Substitutions in an antibody Fv against a Kocuria DUF1918 domain-containing protein

The surface this Fv covers on its target, a DUF1918 domain-containing protein from Kocuria, is a patch of strands bordered by a short helix and loops. It mixes hydrophobic side chains, including a tryptophan, with polar ones such as glutamine and histidine.

Target: MTAPSPTTAPARWILGLSRVAPGDRIEVWEHRKLRCTGTVSQVAPHLGVLWLLEDRTGIPRLATLRDHRLRRCPLRPAA

Starting Fv: VH: QVQLQQSGPDVVRPGVSVKISCKGSGYIFKYQIIHWVKQSHAKSLEWIGVIATALGLVKYNQKFKGKAAITVDKSSSTAYLELARLTSEDSAIYYCASDSVISSEVYWGQGTSVTVSS VL: DIVLTQSPATLSVTPGDSVSLSCRASQTVSENLHWYQQKSHESPRLLIKYASTLESGIPSRFSGSGSGTDFTLSINSVETEDFGMYFCQQNSGSTITFGAGTKLELK

Predicted starting complex, target first:
């Protein structure tokens, strides 16, 4: 195996933001519902807070580890 | 154009408090993460803390707890740093800095000099 | 707190020289390491974010590399406008910290 498979990886729940960077793809969940998916634009790891831009709208959404469950989007193979 | 305009220099006596303002323009204030940084001399930078303006959520460097208070006024798009019980060790230049949610660019205020003199 | 150790403390060069500035972290910061320039009487200016990403508007002669604990800022062909202080800053630990800086000065 020359590199990890680029297929769908298991979803990884985010427990801290120190390894989250702009450009990362994440899902924001409230309770049991997926609220949005987007691309991280700004991270404040010390607050447990990030901003992301929603995929379809580009609208900034604030997400927090206190109010939301966050996980990385699965990787998808190139078409 | 994004600008962070800080209040002017302060010369104060030991034991009093000072409140520094950082007024932003050219951006949407609620989308900002604002940091405060102390520079005692040209080489020494210390992070004081950070506020998420949308929530008023603050985190401090433990060194500055009890010394610094960070607040915001959303109606005026202004962040504040209050420093209590000043001593000569508090003499420094204080900066506010903000990241833009949309452009990912970092903006810094011009700095506010605080001088504590007997 | 994560300590960032910058070396050398001072680097004396002639315009046209290429230089490298070092920043070592006391524990891993992954790629959450950023480089600032500060000229006399000015606010800090972000050059490199996340170890290697050039900030918008920064000349391409600046580049960053490294991951984990060892990081380098490189300046290819120093220009007279590049003299000043250079700081690394980490955003991985519970407290943001800066290095003490490297002064880049004319030989």
């Amino acid at each position: 195996m020359t590199a990890p498979s680029p297929t769908t990886a298991p979803a990884r729940w985010i427990l801290g933001l120190s390894r989250v960077a702009p450009g990362d793809r994440i899902e924001v969940w409230e309770h049991r519902k997926l609220r949005c998916t987007g691309t991280v634009s700004q991270v404040a790891p010390h607050l447990g807070v990030l901003w992301l831009l929603e995929d379809r709208t580009g609208i900034p959404r604030l997400a927090t580890l206190r109010d939301h469950r966050l996980r990385r989007c699965p990787l998808r193979p190139a078409a | 154009q994004v600008q962070l305009q800080q209040s002017g220099p302060d010369v104060v006596r030991p034991g009093v408090s000072v409140k520094i303002s950082c007024k932003g323009s050219g951006y949407i204030f609620k989308y900002q993460i604002i940091h405060w940084v102390k520079q005692s001399h040209a080489k020494s930078l210390e992070w004081i803390g950070v506020i998420a303006t949308a929530l008023g959520l603050v985190k401090y460097n433990q060194k500055f707890k009890g010394k610094a208070a960070i607040t915001v006024d959303k109606s005026s798009s202004t962040a504040y740093l209050e420093l209590a019980r000043l001593t000569s060790e508090d003499s420094a230049i204080y900066y506010c800095a903000s990241d833009s949610v949309i452009s990912s660019e970092v903006y810094w205020g011009q700095g506010t000099s605080v001088t504590v003199s007997s | 707190d994560i300590v960032l150790t910058q070396s050398p403390a001072t680097l004396s060069v002639t315009p046209g020289d290429s230089v490298s500035l070092s920043c070592r972290a006391s524990q891993t910061v992954s790629e959450n390491l950023h480089w600032y320039q500060q000229k006399s009487h000015e606010s800090p200016r972000l050059l490199i974010k996340y170890a290697s990403t050039l900030e918008s508007g920064i000349p391409s002669r600046f580049s960053g590399s490294g991951s984990g604990t060892d990081f380098t800022l490189s300046i290819n062909s120093v220009e007279t406008e590049d003299f000043g202080m250079y700081f690394c800053q980490q955003n991985s630990g519970s407290t943001i910290t800066f290095g003490a800086g490297t002064k880049l000065e004319l030989k």

All the structures and binding effects here come from computation, not measurement. HC and LC mark the binder's heavy and light chains, and residues without either label belong to the target. Numbering is sequential along each chain and follows no antibody scheme. Each variant is made from the working design, the best so far, and compared with it.

1. If LC S30W is introduced, predicted binding improves. The serine in CDR-L1 hydrogen-bonds to target R19, whereas the tryptophan lies against both S18 and R19. Covering this loop with a broad ring is probably worth more than a polar bond that water can also supply. The substitution is kept.

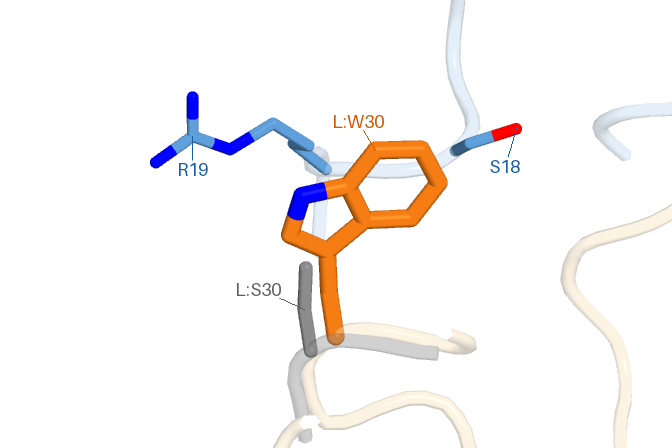
LC S30W beside target S18 and R19, with the old side chain in gray, the new one in orange and target residues in blue. Only one of the repeated predictions is pictured each time, with dashes for its possible hydrogen bonds; the text goes by what most predictions agree on, which may be fewer bonds.

2. With HC I102V, the Fv is expected to bind about as tightly. The isoleucine in CDR-H3 rests on target P60, while the shorter valine makes no consistent contact, so that interaction appears to matter little. The working design keeps isoleucine.

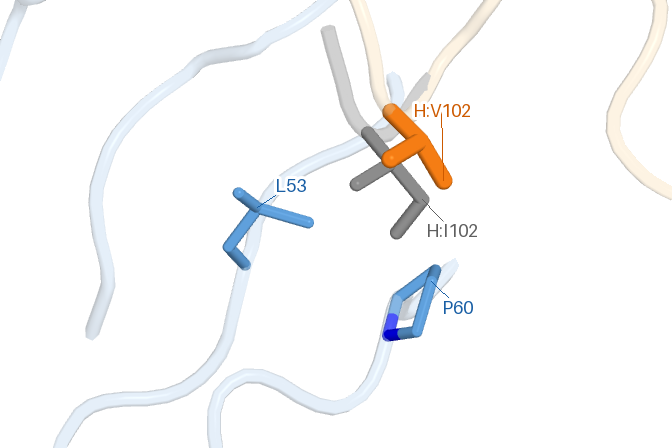
HC I102V with target L53 and P60.

3. What LC Y50L produces is much weaker predicted binding. The tyrosine in CDR-L2 sits against target A21 and P22, and with leucine the Fv cannot be placed reliably on the target. Aromatic rings stack well on proline, and a branched aliphatic chain may be a poor replacement. Tyrosine stays.

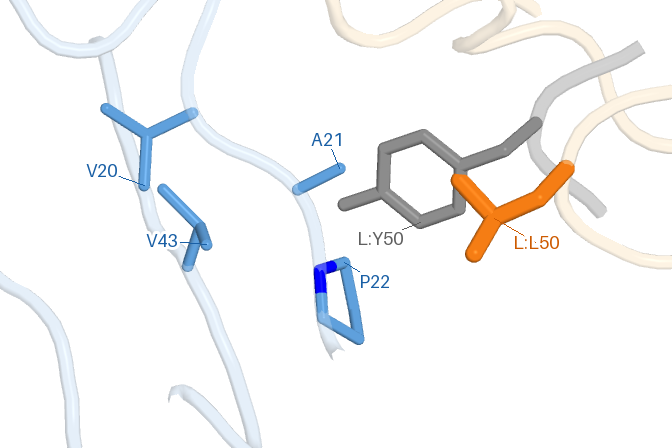
LC Y50L with target V20, A21, P22 and V43.

4. Relative to the working design, HC Y31F, HC L57Y, HC K59M and HC D99N together weaken the modelled interaction. HC F31 still contacts target W51 and P60, and HC N99 still meets Q42. In CDR-H2, HC Y57 leaves L47 to touch and hydrogen-bond with R66, while HC M59 only grazes H46 and L47, where lysine rested on L47. Elsewhere, HC I33 gains contact with Q42 and LC N91 loses its bond to H46. A looser hold on the helix could be responsible, but no single substitution can be blamed. All four are dropped.

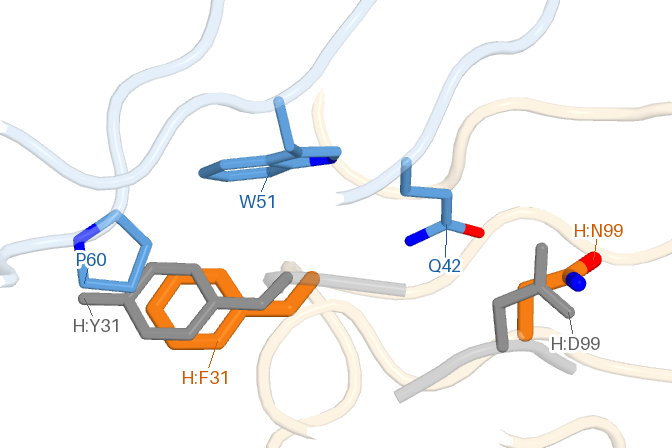
HC Y31F and HC D99N with target Q42, W51 and P60.

5. In terms of predicted binding, HC Y31E is a large step backward. The CDR-H1 tyrosine covers target W51 and P60, and the glutamate variant yields no trustworthy complex. Removing a ring and putting a charge against this nonpolar patch is the likely cost. It is rejected.

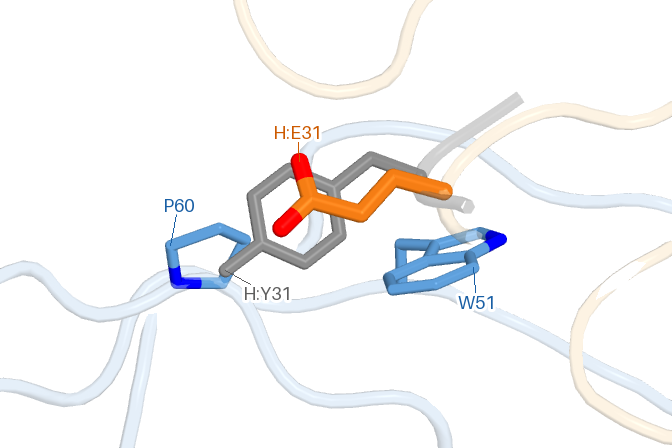
HC Y31E with target W51 and P60.

6. Given LC N91Y, the model expects diminished binding. The CDR-L3 asparagine hydrogen-bonds to target H46. Tyrosine gives up that bond and leans on P45, while HC I33 picks up Q42. Either the missing bond or the extra bulk beside the helix could explain the result, and asparagine remains.

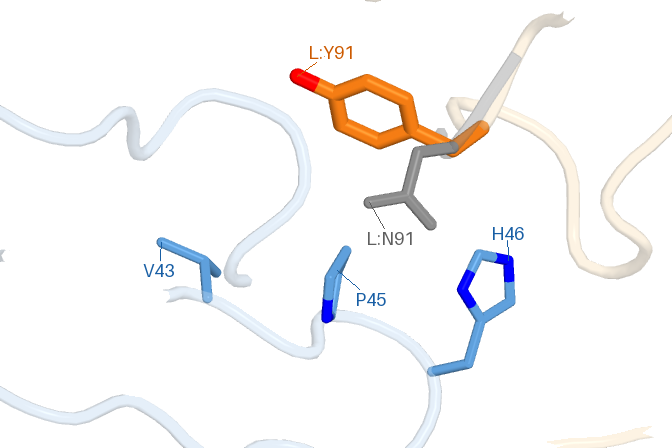
LC N91Y with target V43, P45 and H46.

7. If HC V58F and LC S92T go in together, binding is predicted to improve. HC position 58 only brushes target L47 with either side chain, and LC position 92 keeps its backbone hydrogen bond to S18. HC L57 even loses its packing against L47. The contacts do not explain the gain or show which substitution supplies it. Both are carried forward.

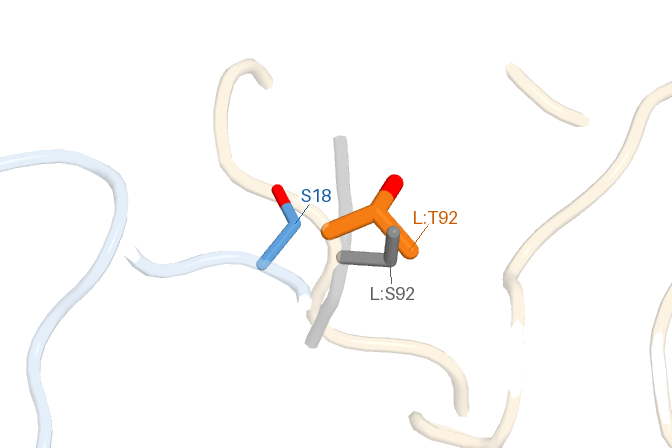
LC S92T with target S18.

8. With HC V101P, the Fv is expected to bind less tightly. Proline preserves the valine's contacts with target Q42, W51 and P60 but loses its backbone hydrogen bond to S41. Backbone bonds from HC Y31 to Q42 and LC T92 to S18 also go, while one from HC S100 to Q42 appears. The rigid ring may shift CDR-H3 in a way these neighbours accommodate poorly. The variant is set aside.

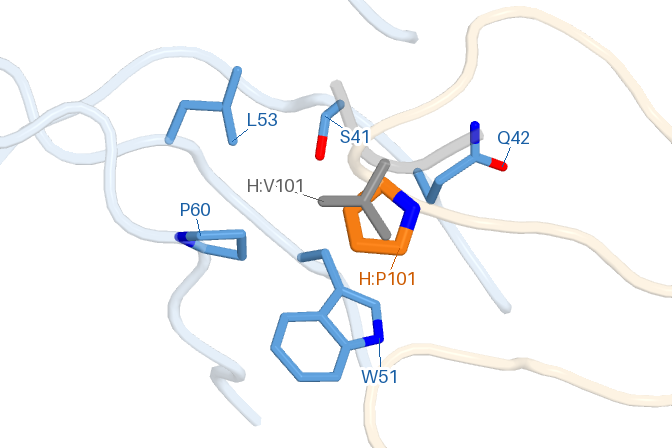
HC V101P with target S41, Q42, W51, L53 and P60.

9. What LC N91T produces is essentially unaltered predicted binding. Asparagine contacts target P45 and hydrogen-bonds to H46, whereas threonine hardly reaches either. LC G93 gains a backbone bond to H46, while the HC Y31 bond to Q42, the LC T92 bond to S18 and the HC A54 contact with W51 disappear. The asparagine's bond thus seems replaceable, which makes bulk a likelier problem in variant 6. The working design is unchanged.

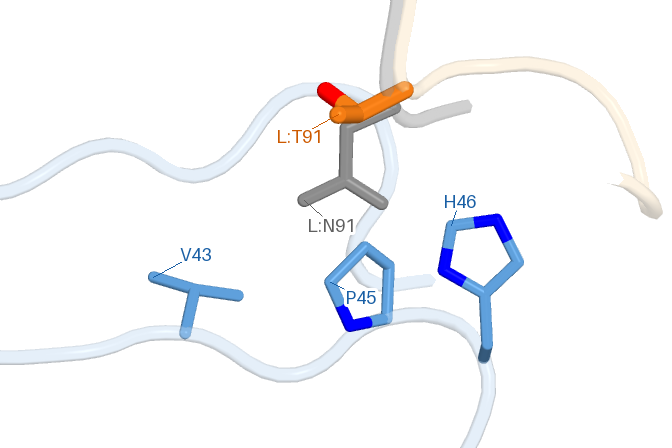
LC N91T with target V43, P45 and H46.

10. Relative to the working design, LC Y50E makes the computed interaction far weaker. The ring that lay on target A21 and P22 is gone, and no dependable binding mode emerges. Those nonpolar side chains presumably offer a carboxylate nothing in return for shedding its water. It is discarded.

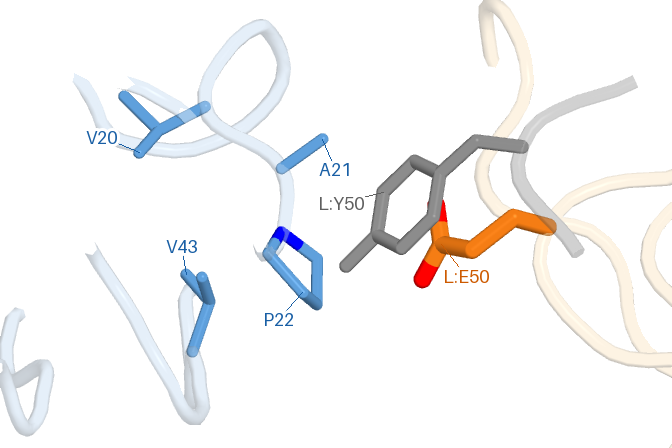
LC Y50E with target V20, A21, P22 and V43.

11. For predicted binding, combining HC K30L, HC K59Y, HC V101E and LC W30Q is a major setback. Beforehand, HC K30 skims target W51, HC K59 rests on H46, LC W30 covers R19, and HC V101 bonds to S41 through its backbone while nestling against Q42, W51 and P60. The variant's placement is too uncertain to read new contacts. Glutamate facing the hydrophobic patch is a plausible culprit, though it is not tested alone. None is kept.

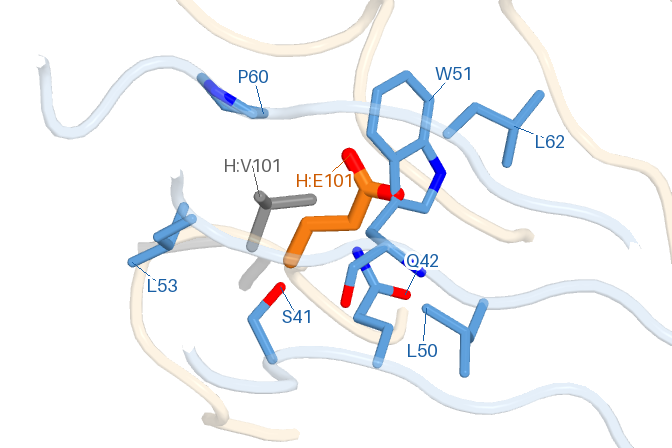
HC V101E, overlaid on the earlier design's pose, with target S41, Q42, W51 and P60.

12. Given HC V50Q, HC V101D, HC I102W and LC W30T, the model expects sharply diminished binding. In the working design, HC V50 contacts target H46 and L47, HC V101 sits on Q42, W51 and P60, HC I102 lightly touches L53 and P60, and LC W30 lies on R19. No convincing complex forms afterward. Making several nonpolar contacts polar while adding bulk to CDR-H3 could hurt in ways that cannot be separated here. The set is dropped.

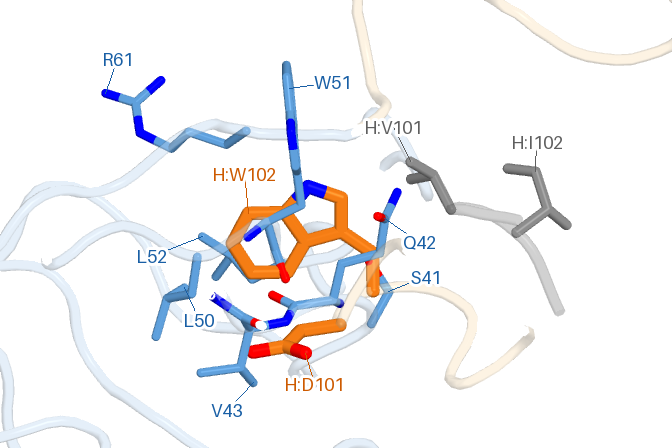
HC I102W and HC V101D, overlaid on the earlier design's pose, with target S41, Q42, V43 and W51.

13. If HC I33F, HC L57R, HC D99S and HC V101P are introduced, predicted binding improves. HC F33 extends the isoleucine's contacts with target A44 and W51 to Q42, V43 and V49. HC R57 settles onto L47 and V49, which leucine only grazed, and hydrogen-bonds to the L47 backbone, despite the nearby positive charge of R66. HC S99 hydrogen-bonds to Q42 in place of the aspartate's packing and backbone bond. HC P101 keeps the valine's packing, with the same backbone bonds lost and gained as in variant 8. HC L55 also gains contact with V49, and LC T92 with S18. Since proline alone is unfavorable, its companions probably outweigh or accommodate it. All four enter the working design.

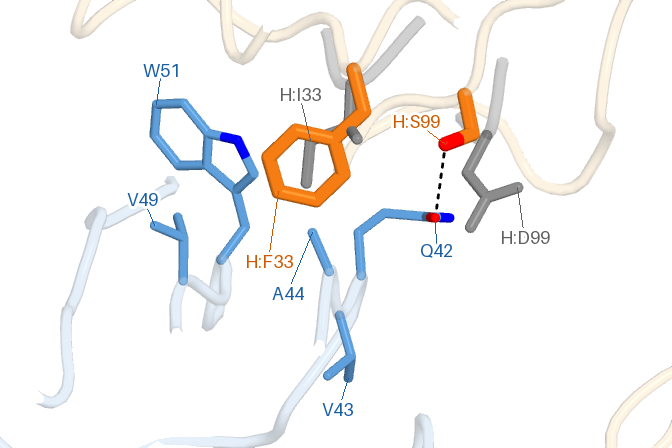
HC I33F and HC D99S with target Q42, V43, A44, V49 and W51.

14. With LC Y50I, the Fv is expected to bind far less tightly. Isoleucine still touches target A21 and P22, and HC S99 gains a backbone bond to Q42, but HC L55 loses V49 and LC T92 loses S18. These shifts hardly explain so large a drop. Taken with leucine and glutamate, the result suggests that tyrosine's flat ring matters beyond simple hydrophobic contact. Tyrosine is retained.

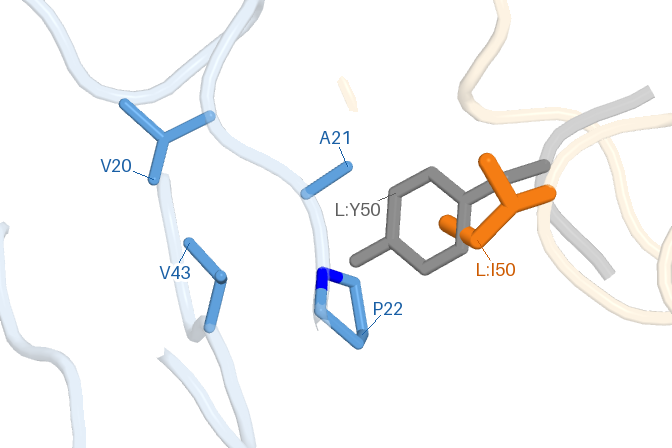
LC Y50I with target V20, A21, P22 and V43.

15. What LC E55M produces is tighter predicted binding. Neither side chain at this CDR-L2 position makes lasting contact with the target, so the contacts offer no explanation. An indirect effect of removing the charge is possible. Methionine is adopted.

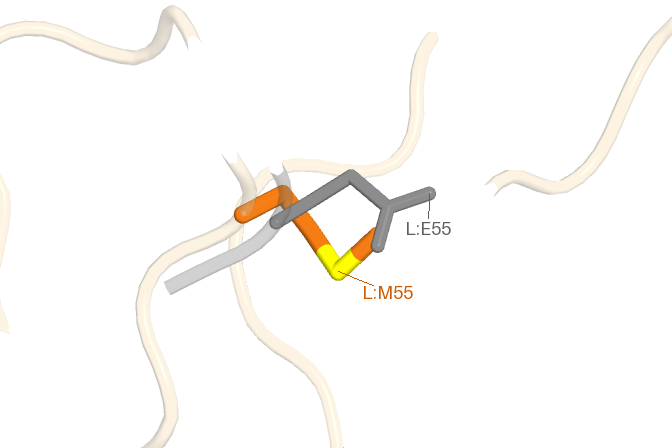
LC E55M, with no target residue near enough to draw.

16. Relative to the working design, HC Y31F with LC T92S weakens the modelled interaction. Phenylalanine keeps the tyrosine's backbone bond to target W51 and its contacts with W51 and P60. Serine trades the threonine's packing against S18 for a backbone bond. Meanwhile H46 loses its contact with HC V50 and its backbone bond with LC G93, which may account for the decline. Neither substitution is tested alone, and neither is kept.

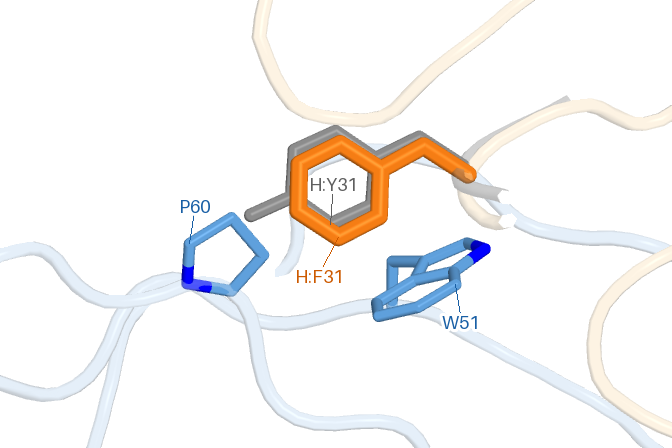
HC Y31F with target W51 and P60.

The best design overall is variant 15, predicted to bind far better than the start, with a confidently modelled interface. It carries HC I33F, HC L57R, HC V58F, HC D99S, HC V101P, LC S30W, LC E55M and LC S92T.

Final Fv: VH: QVQLQQSGPDVVRPGVSVKISCKGSGYIFKYQFIHWVKQSHAKSLEWIGVIATALGRFKYNQKFKGKAAITVDKSSSTAYLELARLTSEDSAIYYCASSSPISSEVYWGQGTSVTVSS VL: DIVLTQSPATLSVTPGDSVSLSCRASQTVWENLHWYQQKSHESPRLLIKYASTLMSGIPSRFSGSGSGTDFTLSINSVETEDFGMYFCQQNTGSTITFGAGTKLELK

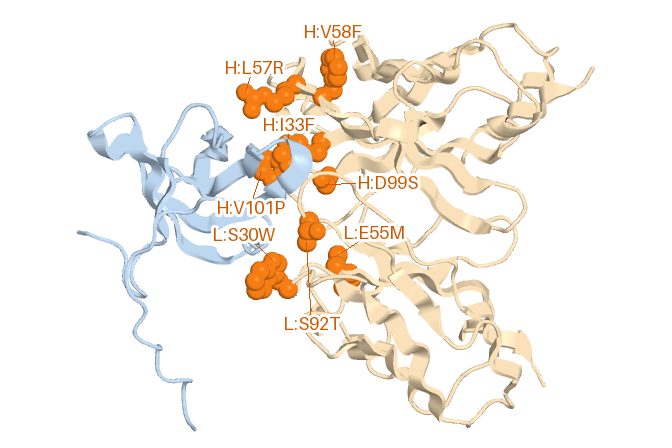
The final complex, with the target in pale blue, the binder in pale orange and side chains that differ from the start as orange spheres.

Against this target, the predictions favor aromatic cover: LC Y50 on A21 and P22, HC Y31 on W51 and P60, and LC W30 on S18 and R19. As a group, they also favor HC F33 across the strands, HC R57 reaching the L47 backbone, a small polar HC S99 at Q42 and a nonpolar HC P101 against W51. Target H46 is enclosed by HC W47, HC V50, LC G93 and LC I96, with a compact polar residue, asparagine or threonine, preferred at LC position 91. LC M55 and the pairing of HC F58 with LC T92 are favored for reasons the contacts leave open.

The predictions argue against aliphatic or acidic replacements for LC Y50, a bulky ring at LC position 91, and HC V101P on its own. They also disfavor acidic side chains facing W51 and P60, directly at HC position 31 and more tentatively at HC position 101, where acids appear only alongside other substitutions.